# Nanobody substitutions at the interface with RhaR

The target is the L-rhamnose operon transcriptional activator RhaR from Gammaproteobacteria.

Target sequence: MLLVKEFLDDFPQADVSLEELAQLAGLSPFHLVRTFQKQFGLPPHAYQIQARLRLAKTLLKQGVSISETAQECGFHDQSHLHRHFKKALGITPKQYARP

Starting nanobody, numbered sequentially along the chain: QVQLVESGGGLVQAGGSLRLSCAASGFTDNNYSMWWYRQAPGKEREWVAAISSSGILTWYADSVKGRFTISRDNAKNTVYLQMNSLKPEDTAVYYCNVRKRISSDDYEIYWGQGTQVTVSA

Backbone model:
Amino acid sequence: MLLVKEFLDDFPQADVSLEELAQLAGLSPFHLVRTFQKQFGLPPHAYQIQARLRLAKTLLKQGVSISETAQECGFHDQSHLHRHFKKALGITPKQYARP
Amino acid sequence: QVQLVESGGGLVQAGGSLRLSCAASGFTDNNYSMWWYRQAPGKEREWVAAISSSGILTWYADSVKGRFTISRDNAKNTVYLQMNSLKPEDTAVYYCNVRKRISSDDYEIYWGQGTQVTVSA
């Protein structure tokens, strides 16, 4: 489970399947989701969205554009980043970049 | 002061090989991921290969999978990109990138200045 967490923390933008993560852990996809959620509090894909948002926060504070931030973090576009960012943090990426 | 210095770029014919190096200095430990990005003229910067902080995990873009190999030598704080079977499409400036997680909610991110790789037909 630590190796799957390391993957998601270190490679948040990777387009990785549940099956690939399960193979990394030596588990079935069902057992991976259950065990990961028990240990870390959320399913692997939800954890990856949080990891992507953590990277996005750093990039925005460094002055990276919203468009470039979305691409770098593995979001499809600015709208995709905006929806997840606002859902998780309660403010838009633009508001976060302007403290 | 953190510095990333890339080397190993140059001109090579299609089908040839190059080995890029990125020497990292100014870090107090090896607990950071290392990445290679590239940017061709008129295109956006794209990642091509990554290696995890432990060195156990690697990840490759589909366009380079099977041709490029990333590795790291923690004793030298250096990441390598072995590039084989090079194609003209691989022509770009190649950048080293380091990502160090400093807390549960924060990263330090550093970029090198880049090294030019040119692959002639």
């Amino acid at each position: 489970m630590l190796l799957v967490k390391e993957f998601l923390d270190d490679f948040p933008q990777a387009d990785v399947s549940l099956e690939e993560l399960a193979q990394l852990a030596g588990l079935s996809p069902f057992h991976l989701v259950r065990t990961f959620q028990k240990q870390f509090g959320l399913p692997p894909h939800a954890y990856q969205i949080q990891a992507r948002l953590r990277l996005a926060k750093t990039l925005l504070k460094q002055g990276v554009s919203i468009s470039e931030t979305a691409q770098e973090c593995g979001f499809h576009d600015q709208s995709h980043l905006h929806r997840h960012f606002k859902k998780a943090l309660g403010i838009t990426p633009k508001q976060y970049a302007r403290p | 002061q953190v510095q990333l210095v890339e080397s190993g770029g140059g001109l090579v014919q299609a089908g040839g090989s190059l080995r890029l190096s990125c020497a990292a200095s100014g870090f107090t430990d090896n607990n950071y991921s290392m990445w290679w990005y590239r940017q061709a003229p008129g295109k956006e910067r794209e990642w091509v290969a990554a290696i995890s902080s432990s060195g156990i995990l690697t990840w490759y873009a589909d366009s380079v999978k099977g041709r490029f190999t990333i590795s790291r030598d923690n004793a030298k704080n250096t990441v390598y990109l072995q590039m084989n079977s090079l194609k003209p499409e691989d022509t770009a400036v190649y950048y080293c990138n380091v990502r160090k997680r400093i807390s549960s909610d924060d990263y330090e991110i550093y970029w090198g200045q880049g090294t030019q790789v040119t692959v002639s037909a």

All structures and outcomes here come from computational prediction, not from an assay.

## 1. Ser33His, Ile56Val, Lys100Glu and Ile109Leu

In the starting design, the first template, binder Ser33, Ile56 and Ile109 lie against target Asp10, Leu3 and Thr58, respectively, while Lys100 has no stable contact. Per the model, binding after the four substitutions moves sharply downward. The variant cannot be placed reliably on the target, so no contact explains the loss and no single substitution can be blamed.

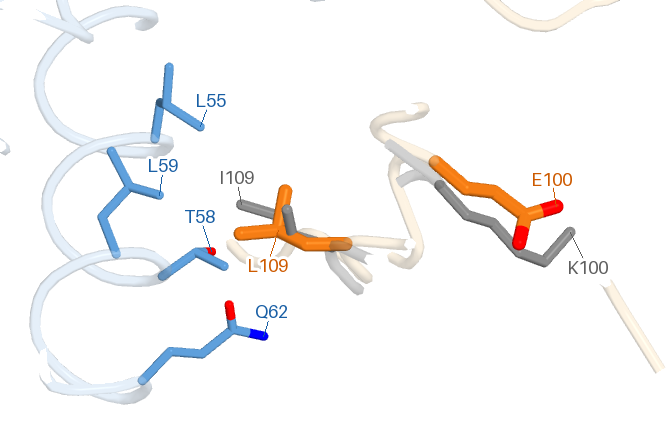
Ile109Leu and Lys100Glu with target Leu55, Thr58, Leu59 and Gln62, showing old side chains in gray, new ones in orange and target residues in blue. The close-ups each come from a single predicted structure, whose polar contacts are dashed; the description keeps to bonds found in a majority of the models.

## 2. Asn30Ser, Ser33His, Thr58Ile and Ile109Leu

Binder Asn30 has no lasting contact and binder Thr58 grazes target Phe11, while Ser33 and Ile109 meet target Asp10 and Thr58. The predicted affinity comes out far behind that of the template. The binding geometry is again uncertain. Both variants share Ser33His and Ile109Leu, which casts suspicion on these substitutions without isolating either.

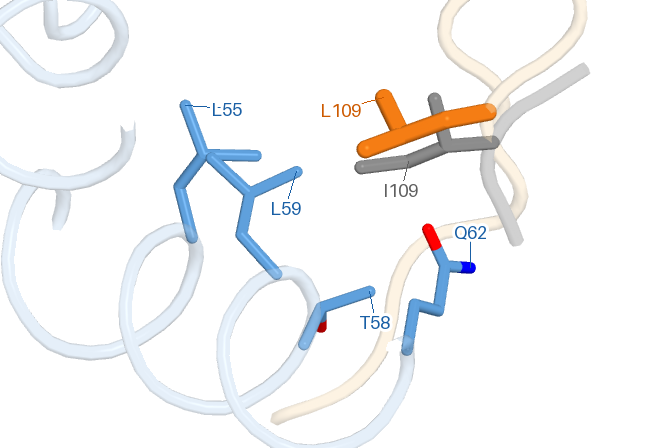
Ile109Leu with target Leu55, Thr58, Leu59 and Gln62.

## 3. Trp59Leu

Trp59, in the binder's CDR2, covers target Phe7, Phe11, Ala14 and Val16. The leucine variant is predicted to outperform the template and replaces it. Leucine retains only the Phe11 and Ala14 contacts, so broader coverage does not explain the gain. A medium-sized nonpolar side chain may fit this hydrophobic patch more easily than the bulky indole.

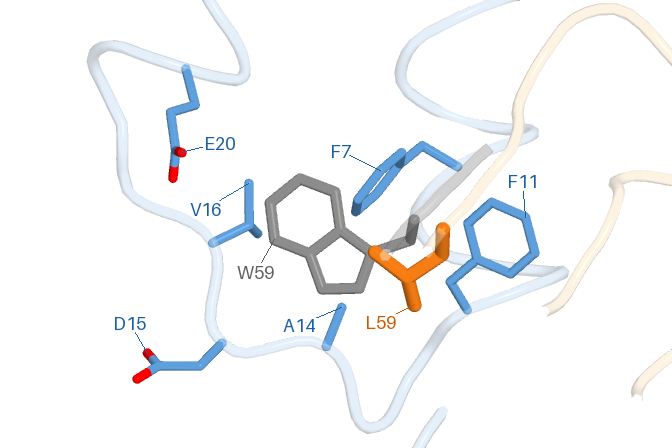
Trp59Leu with target Phe7, Phe11, Ala14 and Val16.

## 4. Asp106Gln

Asp106 in CDR3 only brushes target Arg54 and Thr58. Glutamine is expected to make binding neither stronger nor weaker, and the template stays. The new side chain is equally peripheral, suggesting that the negative charge contributes little here.

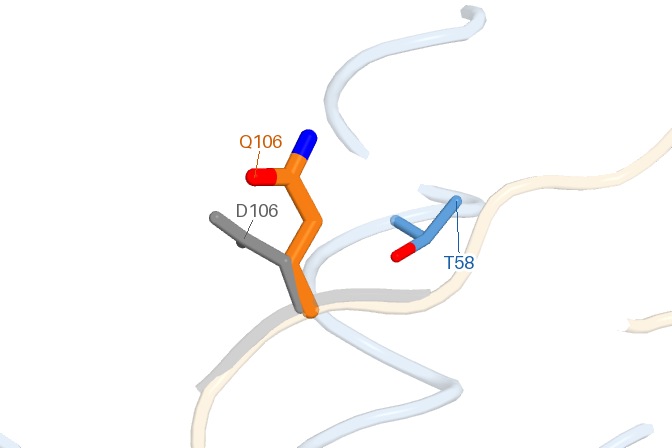
Asp106Gln with target Thr58.

## 5. Ile51Arg, Ser52Asn, Leu57Asn and Arg99Thr

In CDR2, Ile51 grazes target Phe11, Ser52 hydrogen-bonds to target Glu6 beside Asp10 and Phe11, and Leu57 rests against target Leu3, Glu6, Phe7, Phe11 and Leu24. Arg99 in CDR3 hydrogen-bonds to target Gln13 and forms a salt bridge with Glu72. Modelled binding falls steeply relative to the template.

Binder Asn52 and Ser54 lose their bonds to target Glu6, Asn57 retains only target Phe7 and Phe11, and Ile56 leaves target Leu3. Thr99 keeps the hydrogen bond without the salt bridge, and Arg51 remains marginal. Disrupted CDR2 bonding and a polar amide on a hydrophobic surface are plausible causes, although the four effects cannot be separated.

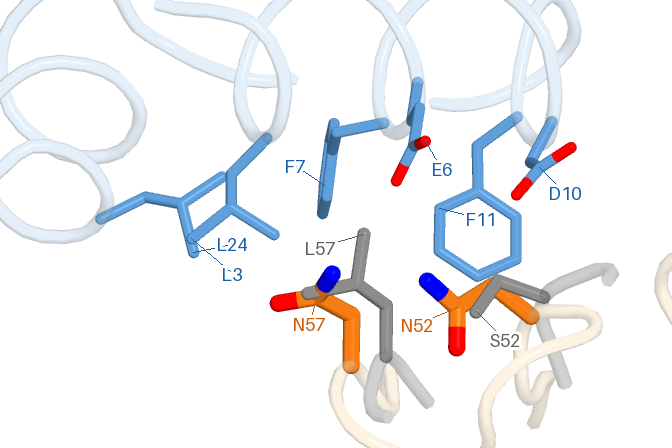
Leu57Asn and Ser52Asn with target Leu3, Glu6, Phe7, Asp10, Phe11 and Leu24.

## 6. Ser53Tyr

Ser53 in CDR2 hydrogen-bonds to target Asp10 through both backbone and side chain. The variant's computed affinity comes out even with the template, which is retained. Tyrosine keeps the backbone bond and leans on target Glu6, which may offset the lost side-chain bond.

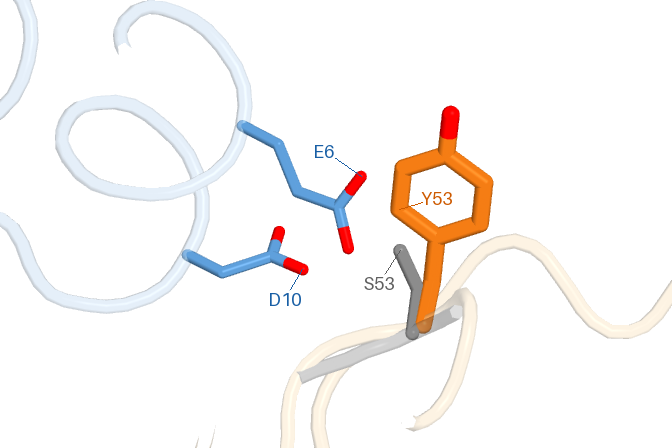
Ser53Tyr with target Glu6 and Asp10.

## 7. Ser33Asn

Ser33 in CDR1 sits against target Asp10. With asparagine, the binder is predicted to underperform the template by a wide margin. Asn33 scarcely reaches Asp10, and losses spread to other loops, including the hydrogen bond from binder Tyr107 to the backbone of target Asp9. The site probably has room only for a small residue, consistent with both Ser33His variants.

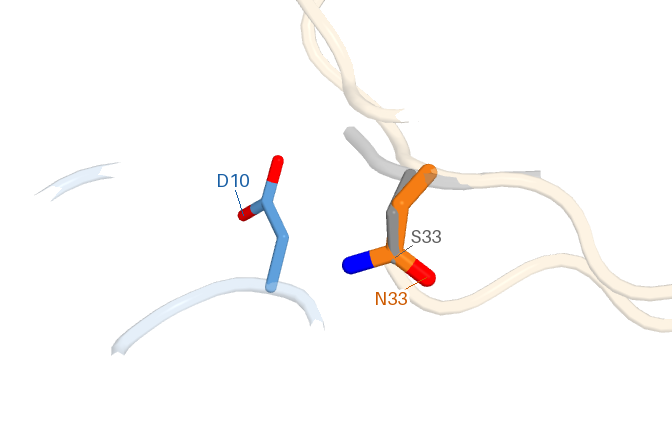
Ser33Asn with target Asp10.

## 8. Arg99Tyr

Binder Arg99 links target Gln13 and Glu72. There is reason to expect that tyrosine makes binding weaker, and it is not adopted. Tyr99 keeps the Gln13 hydrogen bond and meets target Leu55, but the Glu72 salt bridge disappears, as does one between binder Asp105 and target Lys57. Either the lost charge pairs or the bulk of a rigid ring could be responsible.

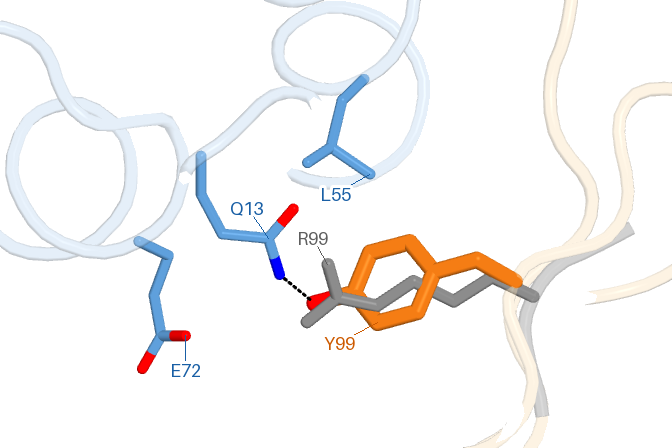
Arg99Tyr with target Gln13, Leu55 and Glu72.

## 9. Ser104Glu

Ser104 in CDR3 hydrogen-bonds to target Arg54 through its own backbone. Per the model, binding moves neither up nor down, leaving the template unchanged. Glutamate preserves that bond and adds no salt bridge, so the side chain appears to matter little.

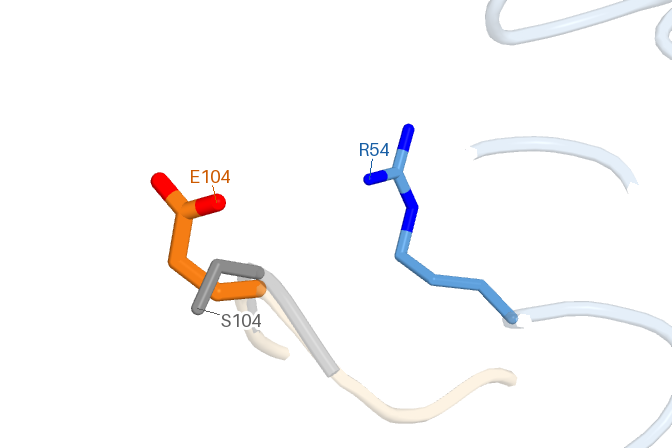
Ser104Glu with target Arg54.

## 10. Asp105Glu

Asp105 in CDR3 holds target Lys57 by a backbone hydrogen bond and a salt bridge. Predicted affinity comes out level with the template, and aspartate stays. Glutamate makes both interactions, suggesting that the site tolerates an extra methylene group.

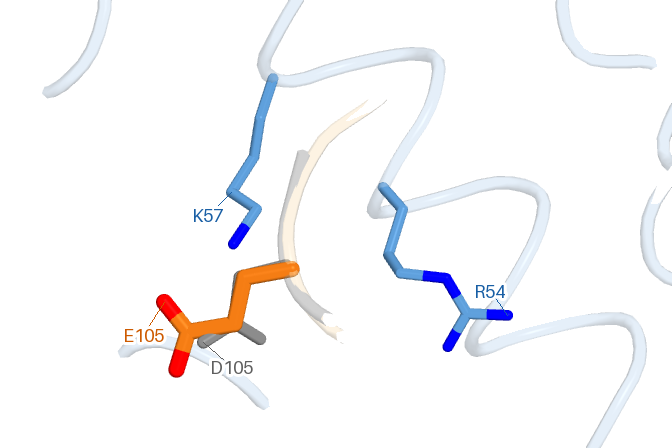
Asp105Glu with target Arg54 and Lys57.

## 11. Arg99Gln

This substitution again replaces the binder arginine that engages target Gln13 and Glu72. The variant outperforms the template in the prediction and is carried forward. Gln99 keeps the Gln13 bond, binder Ser33 gains a hydrogen bond to the backbone of target Asp10 and contact with Phe11, and binder Leu59 reaches target Phe7.

Both salt bridges lost with tyrosine are also lost here, so their absence alone does not explain that decline. Tyrosine shares most of the new contacts too. A flexible, neutral amide may simply fit better than either larger side chain.

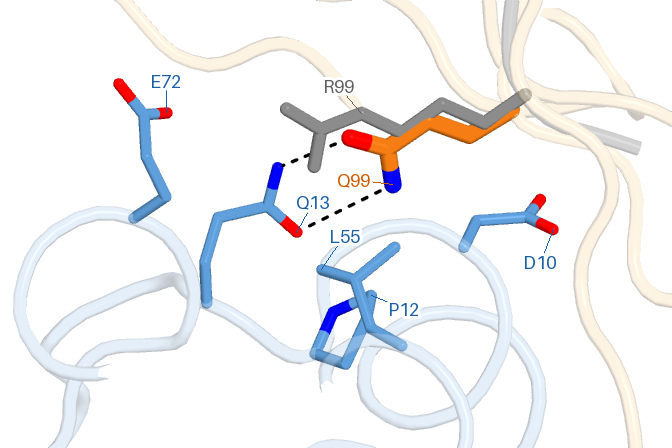
Arg99Gln with target Asp10, Pro12, Gln13, Leu55 and Glu72.

## 12. Met34Val, Arg101Gly, Ser103Arg and Asp106Gln

Binder Met34 and Ser103 have no stable target contact, and Asp106 skims target Arg54 and Lys57. Arg101 in CDR3 forms a salt bridge with target Asp9 and a hydrogen bond with Tyr47, but lies near the target's positive Lys5 and Arg54. Together, the substitutions are expected to make binding stronger, and all four enter the template.

Val34, Gly101 and Arg103 make no persistent contact. Gln106 lies along target Lys57 and hydrogen-bonds to Tyr96, and binder Asp105 regains its salt bridge, while Ser104 loses its bond to target Arg54. Relief of charge repulsion and the new glutamine contacts may both help. Asp106Gln alone is neutral in variant 4, so any benefit from it probably depends on the surrounding sequence.

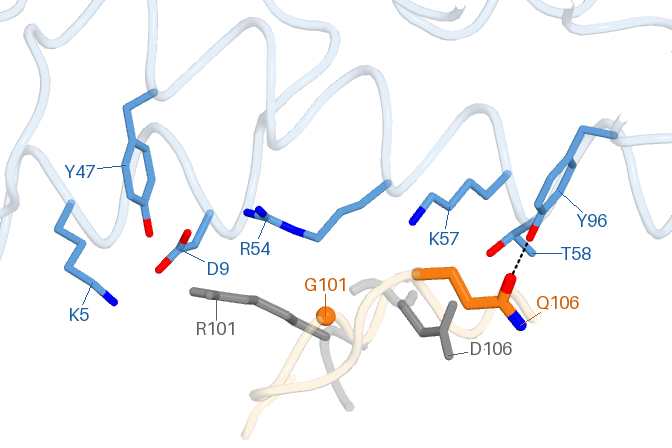
Arg101Gly and Asp106Gln with target Lys5, Asp9, Tyr47, Arg54, Lys57 and Tyr96.

## 13. Tyr107Asp

Tyr107 in CDR3 nestles against target Pro12, Arg54 and Leu55, bonds to the Asp9 backbone, and uses its own backbone to bond to target Thr58. Modelled binding drops far below that of the template. Aspartate keeps the Thr58 bond and gains a salt bridge with Arg54, but loses Asp9, Pro12 and Leu55. A charge pair apparently cannot replace the ring's packing and the hydroxyl's reach.

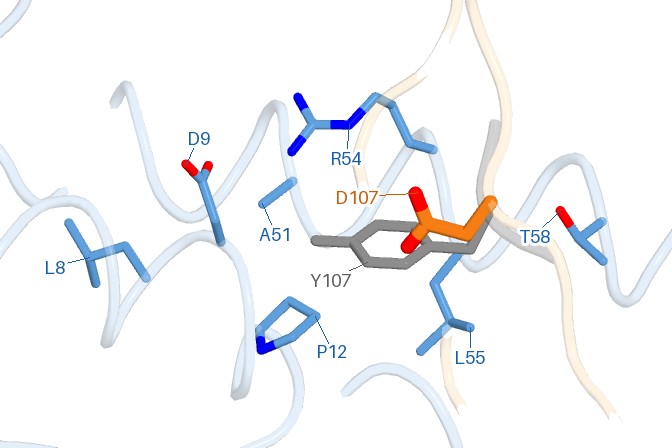
Tyr107Asp with target Asp9, Pro12, Arg54, Leu55 and Thr58.

## 14. Asp105Gln

Binder Asp105 pairs with target Lys57 through its charge and its backbone. Computed affinity comes out even, and the template is kept. The backbone bond survives, while the salt bridge and the contact of binder Gln106 with Lys57 vanish, implying that neither is essential.

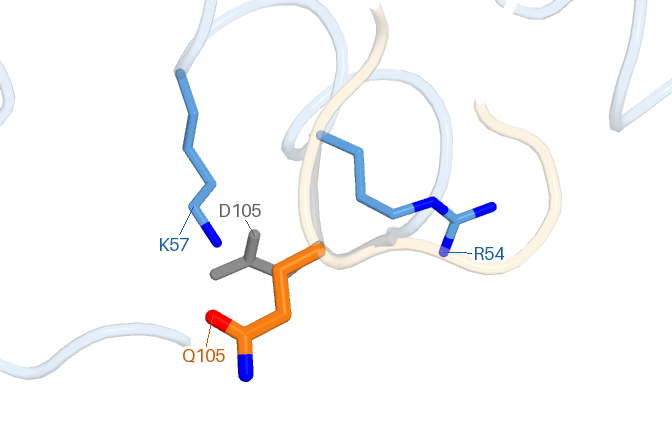
Asp105Gln with target Arg54 and Lys57.

## 15. Leu59Gly

Binder Leu59 rests on target Phe7 and Phe11. The glycine variant is predicted to underperform the template severely. No dependable bound structure emerges, so its contacts are unknown. Removing the side chain probably uncovers the hydrophobic patch and may loosen the backbone, whereas both leucine and tryptophan supply nonpolar bulk.

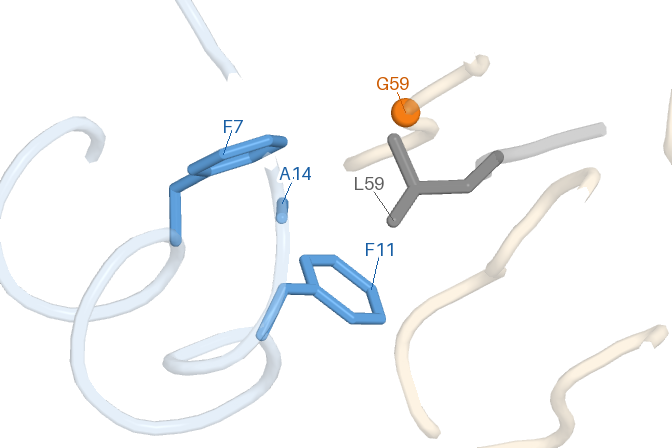
Leu59Gly with target Phe7, Phe11 and Ala14.

## 16. Ser52Arg

Binder Ser52 hydrogen-bonds to target Glu6 and fits against Asp10 and Phe11. Arginine is expected to make binding much weaker, and the template stands. The variant has no reliable placement from which to read contacts. Despite the acidic neighbours, arginine is probably too large, in line with the lost Glu6 bond in the variant containing Ser52Asn.

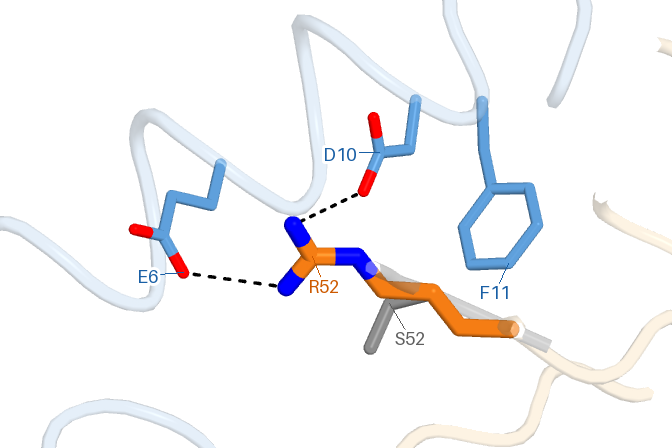
Ser52Arg with target Glu6, Asp10 and Phe11.

## Final design and target preferences

The best design is variant 12, carrying Met34Val, Trp59Leu, Arg99Gln, Arg101Gly, Ser103Arg and Asp106Gln. It is predicted to bind far better than the starting nanobody, with a confidently modelled interface.

Final sequence: QVQLVESGGGLVQAGGSLRLSCAASGFTDNNYSVWWYRQAPGKEREWVAAISSSGILTLYADSVKGRFTISRDNAKNTVYLQMNSLKPEDTAVYYCNVQKGIRSDQYEIYWGQGTQVTVSA

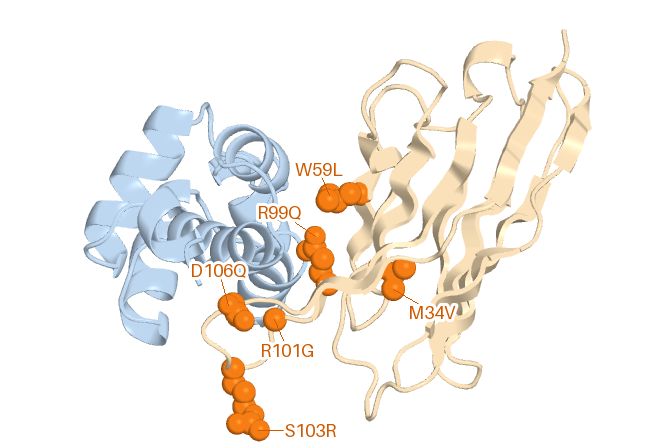
The final complex, with the target in pale blue, the binder in pale orange and side chains that differ from the start as orange spheres.

The predictions favor a binder that covers the target's Phe7 and Phe11 with nonpolar side chains at positions 57 and 59, with leucine preferred to tryptophan at 59. Beside them, they favor small serines at binder positions 33 and 52, against target Asp10 and Glu6. In CDR3 they favor glutamine at 99 for target Gln13 and tyrosine at 107 for target Asp9, Pro12 and Leu55. Gly101 and Gln106 are supported only as part of a combined change.

Binder positions 53, 104 and 105, which can bond through their backbones, tolerate the replacements tried. The predictions argue against enlarging 33 or 52, stripping the side chain from 59, placing tyrosine at 99, or trading the ring at 107 for a charge. On this surface, close fit and hydrogen bonding appear to count for more than salt bridges.